# Designing a minibinder against a DUF3024 domain-containing protein

The target is a DUF3024 domain-containing protein from Paenibacillus, and the binder is a minibinder of 81 residues.

Target sequence: MDDFTKKRIQKIMNNYTENALPEHIKSQIKVGYKIRGNNVTLFQERQAFRSDQWVQLPIAQFRLAENVWKVYWQDSKNKWHFVDDIEPSENFEAQLEIVNNGHNGVFMLY

Starting binder sequence: MTLKELKEEKTELQEELTELVKDYKEKISDESYAEFEQLSDQYHYFIKLYKEGKFKYKAVAESRVDKMNDLIAKMKEEINQ

This is the structural model for those sequences.
Amino acid sequence: MDDFTKKRIQKIMNNYTENALPEHIKSQIKVGYKIRGNNVTLFQERQAFRSDQWVQLPIAQFRLAENVWKVYWQDSKNKWHFVDDIEPSENFEAQLEIVNNGHNGVFMLY
Amino acid sequence: MTLKELKEEKTELQEELTELVKDYKEKISDESYAEFEQLSDQYHYFIKLYKEGKFKYKAVAESRVDKMNDLIAKMKEEINQ
Repeated sequence: MDDFTKKRIQKIMNNYTENALPEHIKSQIKVGYKIRGNNVTLFQERQAFRSDQWVQLPIAQFRLAENVWKVYWQDSKNKWHFVDDIEPSENFEAQLEIVNNGHNGVFMLY
Repeated sequence: MTLKELKEEKTELQEELTELVKDYKEKISDESYAEFEQLSDQYHYFIKLYKEGKFKYKAVAESRVDKMNDLIAKMKEEINQ
């Protein structure tokens, strides 16, 4: 994606991930994101069982193609699937809001 | 299945995880364990929604138990590698 779009997404996602979780949850679980190419991946992070590291667990992925954002979920084999009842949209914030609200249990922050 | 049966299955999976960890902690990946914790948290949330009258979430909770069952099988494979 172009630098203008990337910076816009970074601003949205920085604000979102800093504010997504209730304070009493933030001590145990974190939410973060990564941008790679045209893909924005939202993660839950939990402390690792055997180390002081954090384990990243994907929640959702937003893919930009032809000026629209498609929402994807990840199966148990780490394969990404388009969520076909979420219409592609130019509005990233609308897609993020659908994921934030859970979409009938497809997505969950914590 | 009934809510009672679902809760019994979740409890059995949790007990099985406990036994695997007791004997094979070093062979279970951090990713698999963290995923089980996440699925368990989600299960409890959806059971809460079901008890609040949002009845469609029983099936969602059942899906999470199914995924926990698959994950236990994956952990057993990790132990045998």

Every structure and every effect described here is computed by a structure prediction model, and none has been confirmed by experiment.

1. The first variant is Glu26Gln/Tyr33Ile/Asp41Trp. In the starting design, Glu26 on helix 1 only grazes the target's Arg50, Tyr33 on helix 2 lies against the target's Phe49, and Asp41, also on helix 2, forms a salt bridge with the target's Arg46. Predicted affinity is far lower, and the starting design remains the parent sequence. The model finds no reliable placement for this variant, so its new contacts can't be read. One likely factor is that tryptophan cannot supply the negative charge that Asp41 offers Arg46, though the three mutations can't be separated.

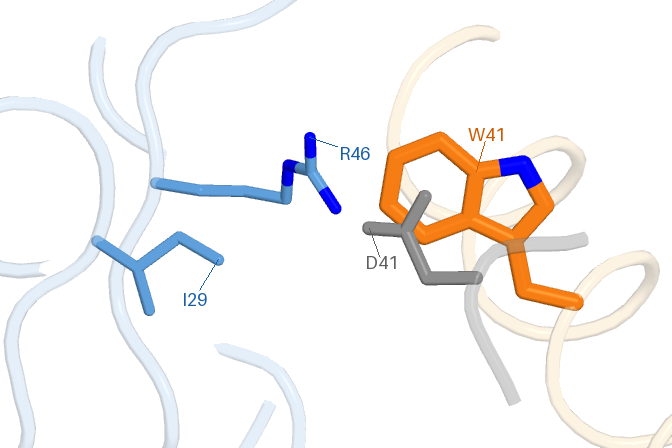
Asp41Trp in close-up, with the old side chain in gray, the new one in orange and the target's Ile29 and Arg46 in blue. Each close-up shows one of several predicted models, with close polar atoms joined by dashes; the text goes by what most predictions agree on, which may be fewer bonds.

2. Next comes Glu31Tyr/Gln42Glu/Lys56Gly. Glu31 and Gln42 sit on helix 2, where they pack against the target's Val55 and Met108 respectively. Lys56, in the loop before helix 3, hydrogen-bonds to the target's Asn104. The combination is predicted to be very damaging, and the parent sequence stays unchanged. Again the predicted complex is too uncertain to show what the new residues touch. Glycine has no side chain with which to replace the lysine's hydrogen bond, which may contribute, but the loss belongs to the trio as a whole.

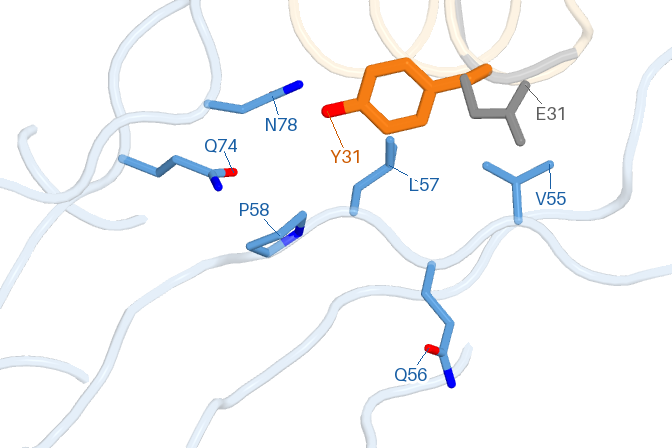
Glu31Tyr, with the variant laid onto the earlier design's pose, near the target's Val55, Leu57 and Pro58.

3. This variant carries Val21Phe/Asp30Val/Gln42Tyr. Val21, on helix 1, packs against the target's Phe49. Asp30, at the start of helix 2, rests on Ala48 and Arg50 of the target, and its side chain hydrogen-bonds to the backbone of Arg50. Gln42 covers the target's Met108. There is a large predicted loss, so none of the three is kept. No trustworthy arrangement emerges for the new side chains. Valine can neither form Asp30's hydrogen bond nor carry its charge, a plausible part of the problem.

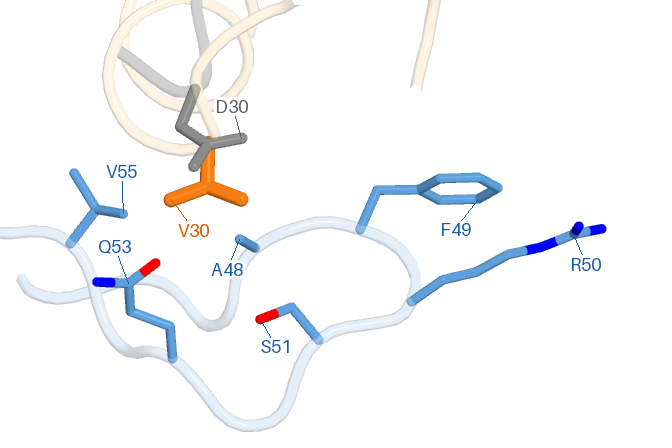
Asp30Val in close-up with the target's Ala48, Phe49 and Arg50.

4. Here a single mutation, Lys51Glu, falls near the end of helix 2. Lys51 has no steady contact with the target. The change is predicted to be advantageous, and Glu51 is carried forward in the new parent sequence. The glutamate doesn't settle against the target either. Elsewhere, the binder's Lys25 now also packs against the target's Arg50, while the binder's Glu37 loses a salt bridge with the target's Arg46. These mixed shifts don't clearly explain the gain.

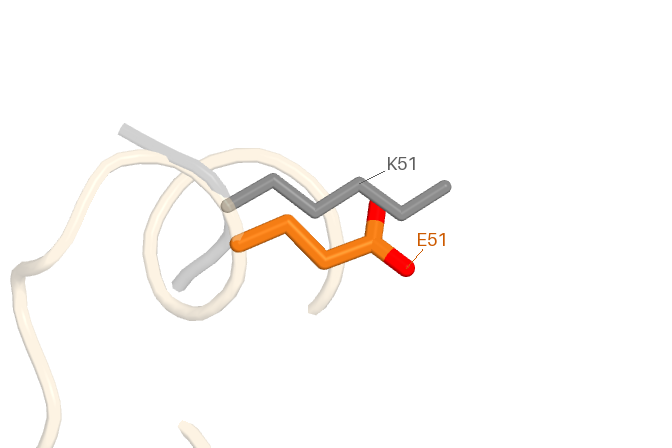
Lys51Glu in close-up, where no target residue is close enough to be drawn.

5. Asp41Asn revisits the middle of helix 2, this time alone. The aspartate still forms its salt bridge with the target's Arg46 in the parent sequence. Predicted affinity is far lower, so Asp41 stays. The model gives no dependable view of the asparagine's contacts. Asparagine is close to aspartate in size but has no charge, so the lost attraction to Arg46 is the likeliest reason.

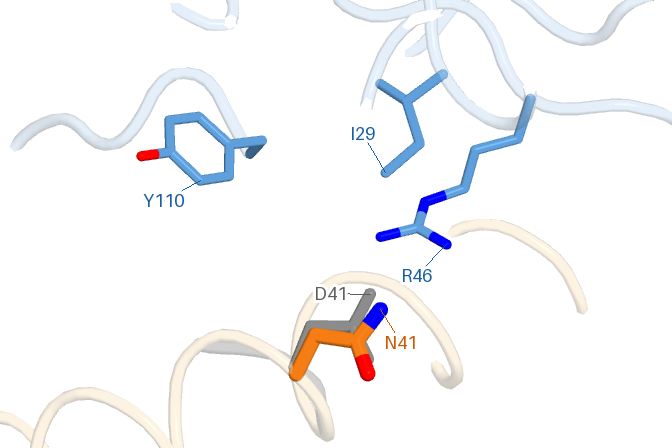
Asp41Asn, with the variant laid onto the earlier design's pose, beside the target's Ile29, Arg46 and Tyr110.

6. Lys25Ile changes a residue near the end of helix 1. Lys25 lies against the target's Phe49 and Arg50. On its own, the mutation is predicted to be highly damaging, and the lysine is retained. The position of the isoleucine relative to the target can't be stated with confidence. Isoleucine is shorter than lysine and has no polar end, so it may suit this partly polar edge less well.

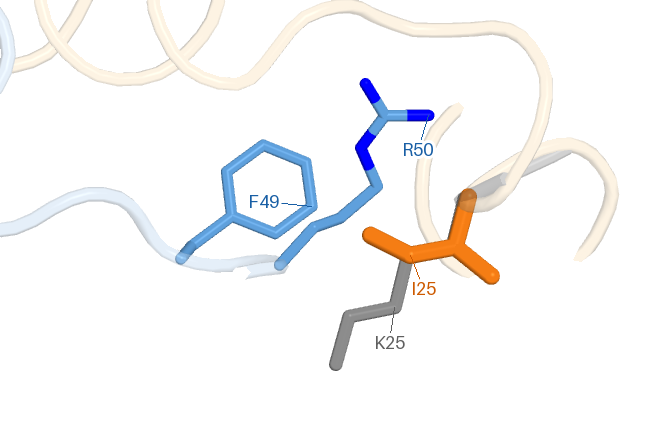
Lys25Ile, with the variant laid onto the earlier design's pose, near the target's Phe49 and Arg50.

7. His44Phe is another single mutation on helix 2. His44 makes no steady contact with the target. The model nevertheless assigns the change a large predicted loss, and the parent sequence keeps its histidine. The predicted complex becomes unreliable, and since the original residue touches nothing on the target, the contacts don't explain the result.

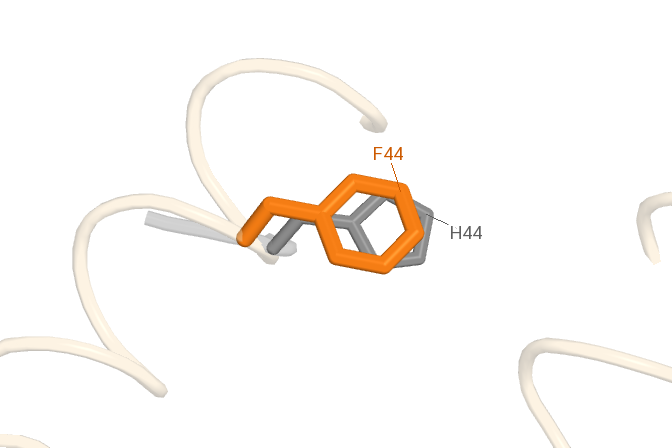
His44Phe in close-up, where no target residue is close enough to be drawn.

8. Asp30Tyr returns to the start of helix 2. In the current parent sequence, Asp30 packs against the target's Ala48 and Arg50, forms a salt bridge with Arg50, hydrogen-bonds to that residue's backbone and also hydrogen-bonds to the target's Ser51. Predicted affinity falls steeply, and Asp30 stays. No firm contacts can be assigned to the tyrosine. It is bulkier than aspartate and lacks the negative charge that pairs with Arg50, which probably counts against it.

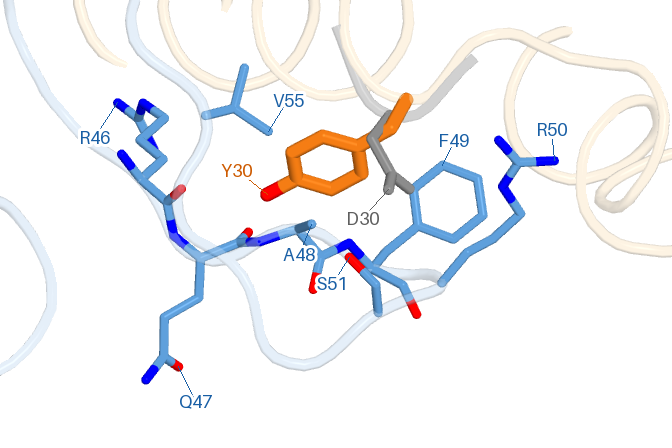
Asp30Tyr, with the variant laid onto the earlier design's pose, near the target's Ala48, Arg50 and Ser51.

9. Asp30Ala tests the same position with a small side chain. The aspartate being replaced has the same packing, salt bridge and hydrogen bonds around the target's Arg50 and Ser51. This mutation, too, is predicted to be severely damaging, and the parent sequence is unchanged. The variant's placement is again unclear. Alanine avoids tyrosine's bulk but still lacks charge and hydrogen-bonding ability, which suggests that Asp30's polar chemistry matters.

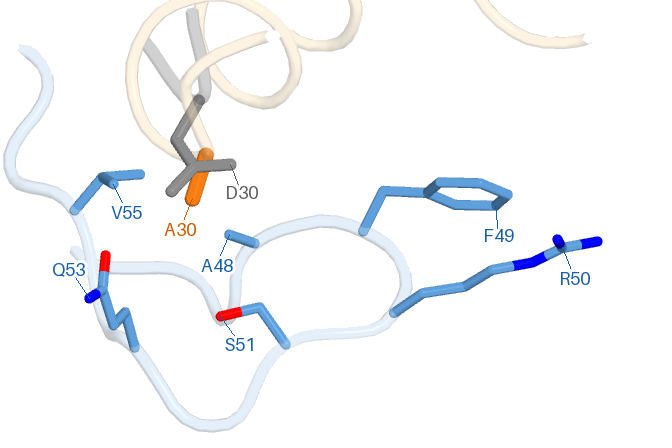
Asp30Ala in close-up with the target's Ala48, Arg50 and Ser51.

10. This variant combines Asp41Glu/Tyr57Phe/Arg64Gln. Asp41 forms its salt bridge with the target's Arg46, Tyr57 in the loop before helix 3 packs against Asn104, and the side chain of Arg64 on helix 3 hydrogen-bonds to the backbone of Gly105. Predicted affinity is far higher, and all three mutations join Glu51 in the new parent sequence. The binder shifts on the target. Glu41 keeps the salt bridge and also reaches Met108, Phe57 rests on Val106, and Gln64 only skims Gly105. The binder's Glu37 regains its salt bridge with Arg46, although some contacts at Val55 and Leu57 disappear. Glutamate's longer side chain, with the same charge, may help, but the gain can't be credited to any one mutation.

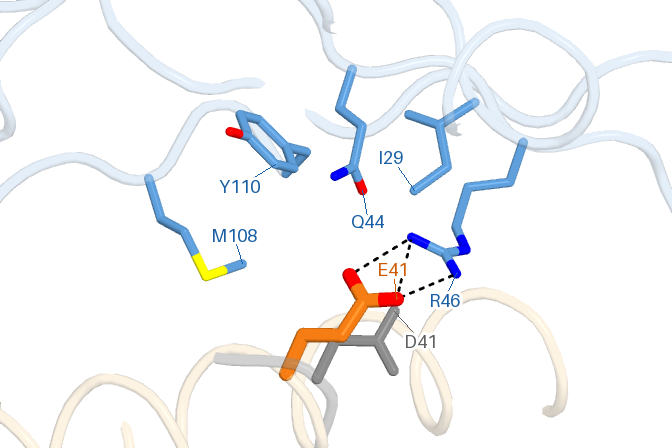
Asp41Glu in close-up with the target's Gln44, Arg46 and Met108.

11. Glu41Asn/Phe57Tyr/Asn69Glu is built on that new parent sequence. Glu41 bridges to the target's Arg46 and packs on Met108, Phe57 lies against Val106, and Asn69 on helix 3 has no steady target contact. Together the mutations are predicted to be tolerated, with affinity about the same, and the parent sequence stays as it was. Asn41 keeps only the Met108 contact, while Tyr57 gains hydrogen bonds to the target's Asp85 and His103. Glu69 remains without a steady contact. The tyrosine's new polar contacts may offset the lost salt bridge.

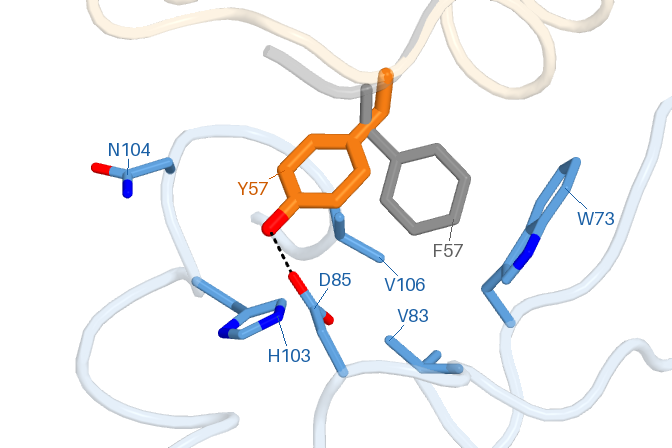
Phe57Tyr in close-up with the target's Asp85, His103, Asn104 and Val106.

12. Tyr45Arg/Val60Met/Lys67Arg spans two helices. On helix 2, Tyr45 packs against the target's Gly105 and Met108. On helix 3, Val60 sits on Trp73 and Val106, while Lys67 touches Asp75 and Ser76 and its side chain hydrogen-bonds to the backbone of Gln74. The trio brings a large predicted loss and is not kept. Arg45 retains only Met108, Met60 holds both of valine's contacts, and Arg67 is left with Ser76 alone. Replacing an aromatic ring with a charged chain at position 45 may hurt, but the blame can't be divided.

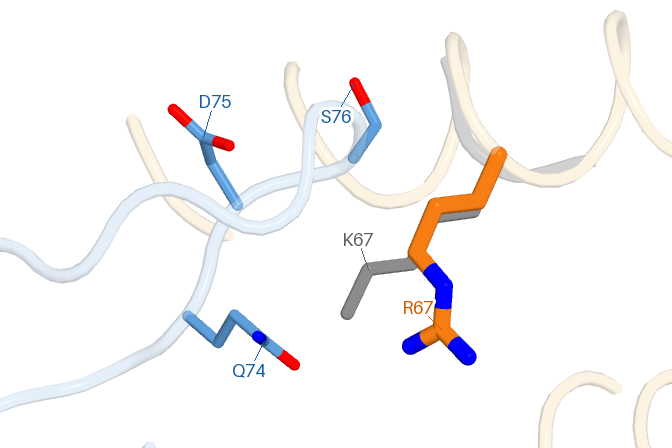
Lys67Arg in close-up with the target's Gln74, Asp75 and Ser76.

13. The next variant is Lys25His/Glu26Ile/Gln38Phe. Lys25 packs against the target's Phe49, and both it and Glu26 hydrogen-bond to Arg50 through their own backbones. Gln38, on helix 2, hydrogen-bonds to Gln44 and rests on Leu57. Predicted affinity is essentially unchanged, so the parent sequence is kept. His25 and Ile26 lose their steady contacts, whereas Phe38 spreads over the target's Gln44, Leu57 and Met108. The larger nonpolar ring may make up for what is lost at the other two positions.

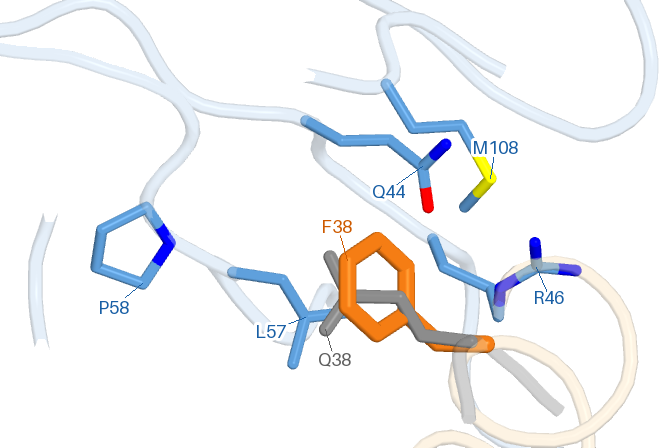
Gln38Phe in close-up with the target's Gln44, Leu57 and Met108.

14. Ile28Leu is a single mutation in the loop between helices 1 and 2. Ile28 hydrogen-bonds to the target's Arg50 through its own backbone. The change is predicted to be neutral, and the parent sequence retains isoleucine. Leu28 makes the same backbone hydrogen bond. That contact doesn't depend on the side chain, and the two residues are similar in size and greasiness, which fits the result.

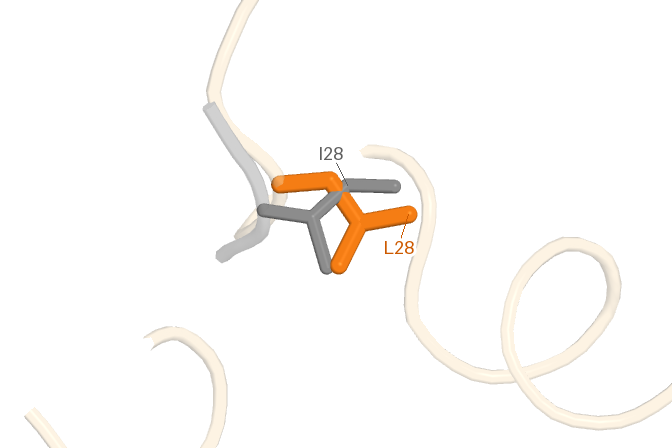
Ile28Leu in close-up, where no target residue is close enough to be drawn.

15. Glu41Leu puts a nonpolar residue in the middle of helix 2. Glu41 forms a salt bridge with the target's Arg46 and packs against Met108. Predicted affinity is lower, a plain loss though not among the largest, and the glutamate stays. Leu41 still covers Met108 but has no bridge to Arg46, and the binder's Gln38 loses its hydrogen bond to the target's Gln44. Leucine offers Arg46 neither charge nor polarity, the probable weakness here.

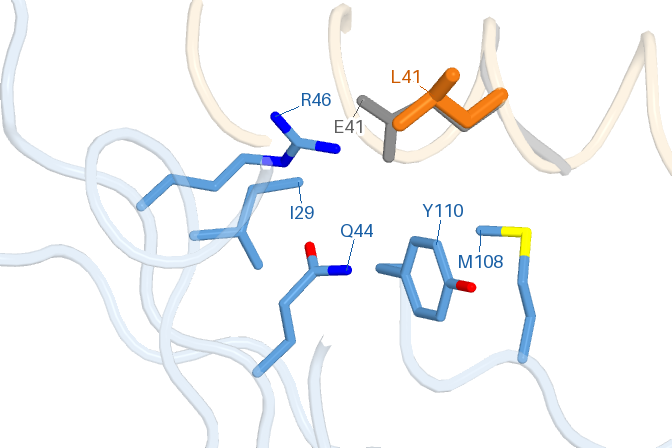
Glu41Leu in close-up with the target's Gln44, Arg46 and Met108.

16. Tyr45Phe/Leu49Ile/Ser63Asp follows. Tyr45 rests on the target's Gly105 and Met108, and Leu49, further along helix 2, packs against Asn104. Ser63 on helix 3 touches Trp73 and Asp75, and its side chain hydrogen-bonds to the backbone of Ser76. The combination is predicted to be strongly damaging and is dropped. Phe45 keeps both contacts, but Ile49 only brushes Asn104. Asp63 gains contact with Ser76 yet sits close to the target's Asp75, where two negative charges would repel, one possible cause among the three mutations.

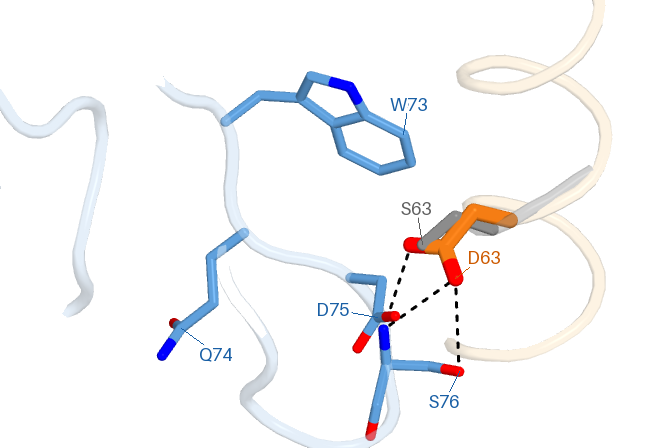
Ser63Asp in close-up with the target's Trp73, Asp75 and Ser76.

17. Tyr33Leu/Gln42Val/Ser63Thr touches three positions seen before. Tyr33 now only skirts the target's Phe49, Gln42 packs against Met108, and Ser63 has the contacts with Trp73, Asp75 and Ser76 just described. Predicted affinity drops sharply, and the parent sequence stands. Leu33 actually rests on Phe49 and Val42 still covers Met108, but Thr63 loses the hydrogen bond to Ser76's backbone. The binder's Gln38 also loses its hydrogen bond to Gln44. Threonine's extra bulk may disturb a snug spot, but the contacts don't settle which mutation matters most.

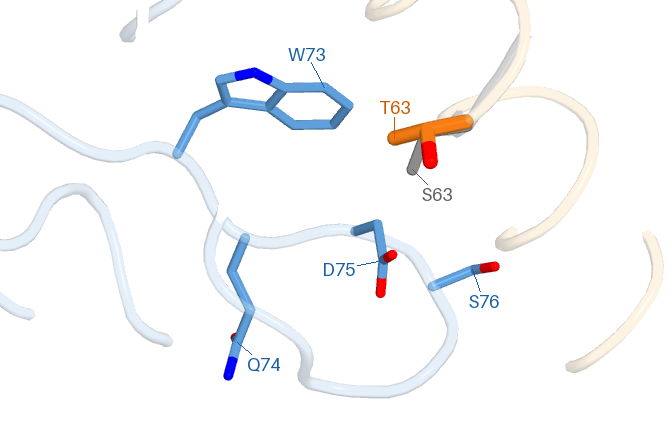
Ser63Thr in close-up with the target's Trp73, Asp75 and Ser76.

18. Phe55Leu/Ala59Val/Lys67Asp alters the loop and helix 3. Phe55 packs against the target's Gly105, Ala59 against Trp73, and Lys67 against Asp75 and Ser76, with its side chain hydrogen-bonding to the backbone of Gln74. The model predicts a large loss, and none of these mutations is adopted. Leu55 just reaches Asn104, Val59 stays on Trp73, and Asp67 keeps only Ser76. The binder's Lys56 gains a salt bridge with the target's Asp85, evidently not enough to compensate. Placing a negative charge near Asp75 is a plausible fault, though not an isolated one.

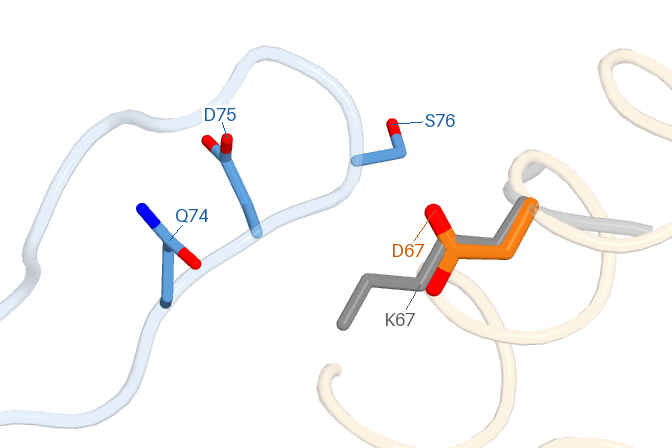
Lys67Asp in close-up with the target's Gln74, Asp75 and Ser76.

The best design overall is the variant from the tenth trial, which carries Asp41Glu/Lys51Glu/Tyr57Phe/Arg64Gln relative to the start. Its predicted affinity is far higher than that of the starting design.

Final binder sequence: MTLKELKEEKTELQEELTELVKDYKEKISDESYAEFEQLSEQYHYFIKLYEEGKFKFKAVAESQVDKMNDLIAKMKEEINQ

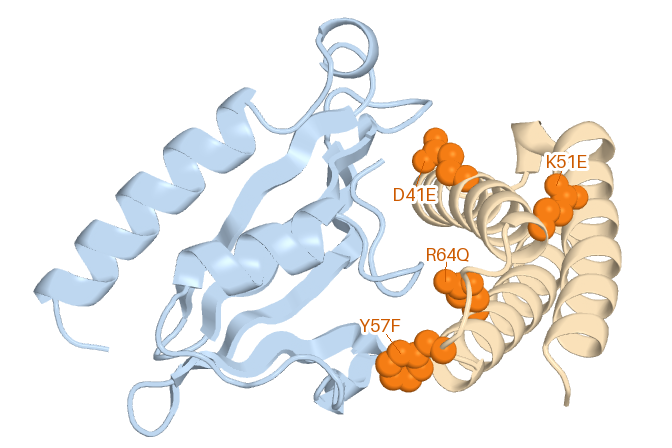
The whole final complex, with the target in pale blue, the binder in pale orange and the side chains that differ from the start as orange spheres.

## What this target wants from a binder

The predictions favor negative charge facing the target's two arginines. At position 30, aspartate suits Arg50: alanine and tyrosine are each strongly disfavored alone, and valine fares badly in company. At position 41, an acid suits Arg46. Glutamate belongs to the best design, and leucine is worse there. Asparagine is damaging in the earlier pose but tolerated later alongside other mutations, so the charge isn't an absolute rule.

Around Met108, Gly105 and Val106, the predictions favor keeping Tyr45, Gln42 and an aromatic residue at position 57, where both phenylalanine and tyrosine are compatible with good predictions. Position 38 appears to accept either glutamine or phenylalanine.

On helix 3, small Ser63 and positively charged Lys67 look well matched to the stretch from Trp73 to Ser76. Every replacement at either position accompanies a large predicted loss, but always with other mutations, so this advice is provisional. Extra negative charge near the target's Asp75 is best avoided.

At the end of helix 1, lysine at position 25 is the safer choice: isoleucine alone is disfavored, while histidine is tolerated in combination. Position 28 accepts isoleucine or leucine, since its contact comes from the backbone. Finally, residues that don't touch the target still deserve care, because Lys51Glu helps and His44Phe hurts in the predictions, and contacts explain neither.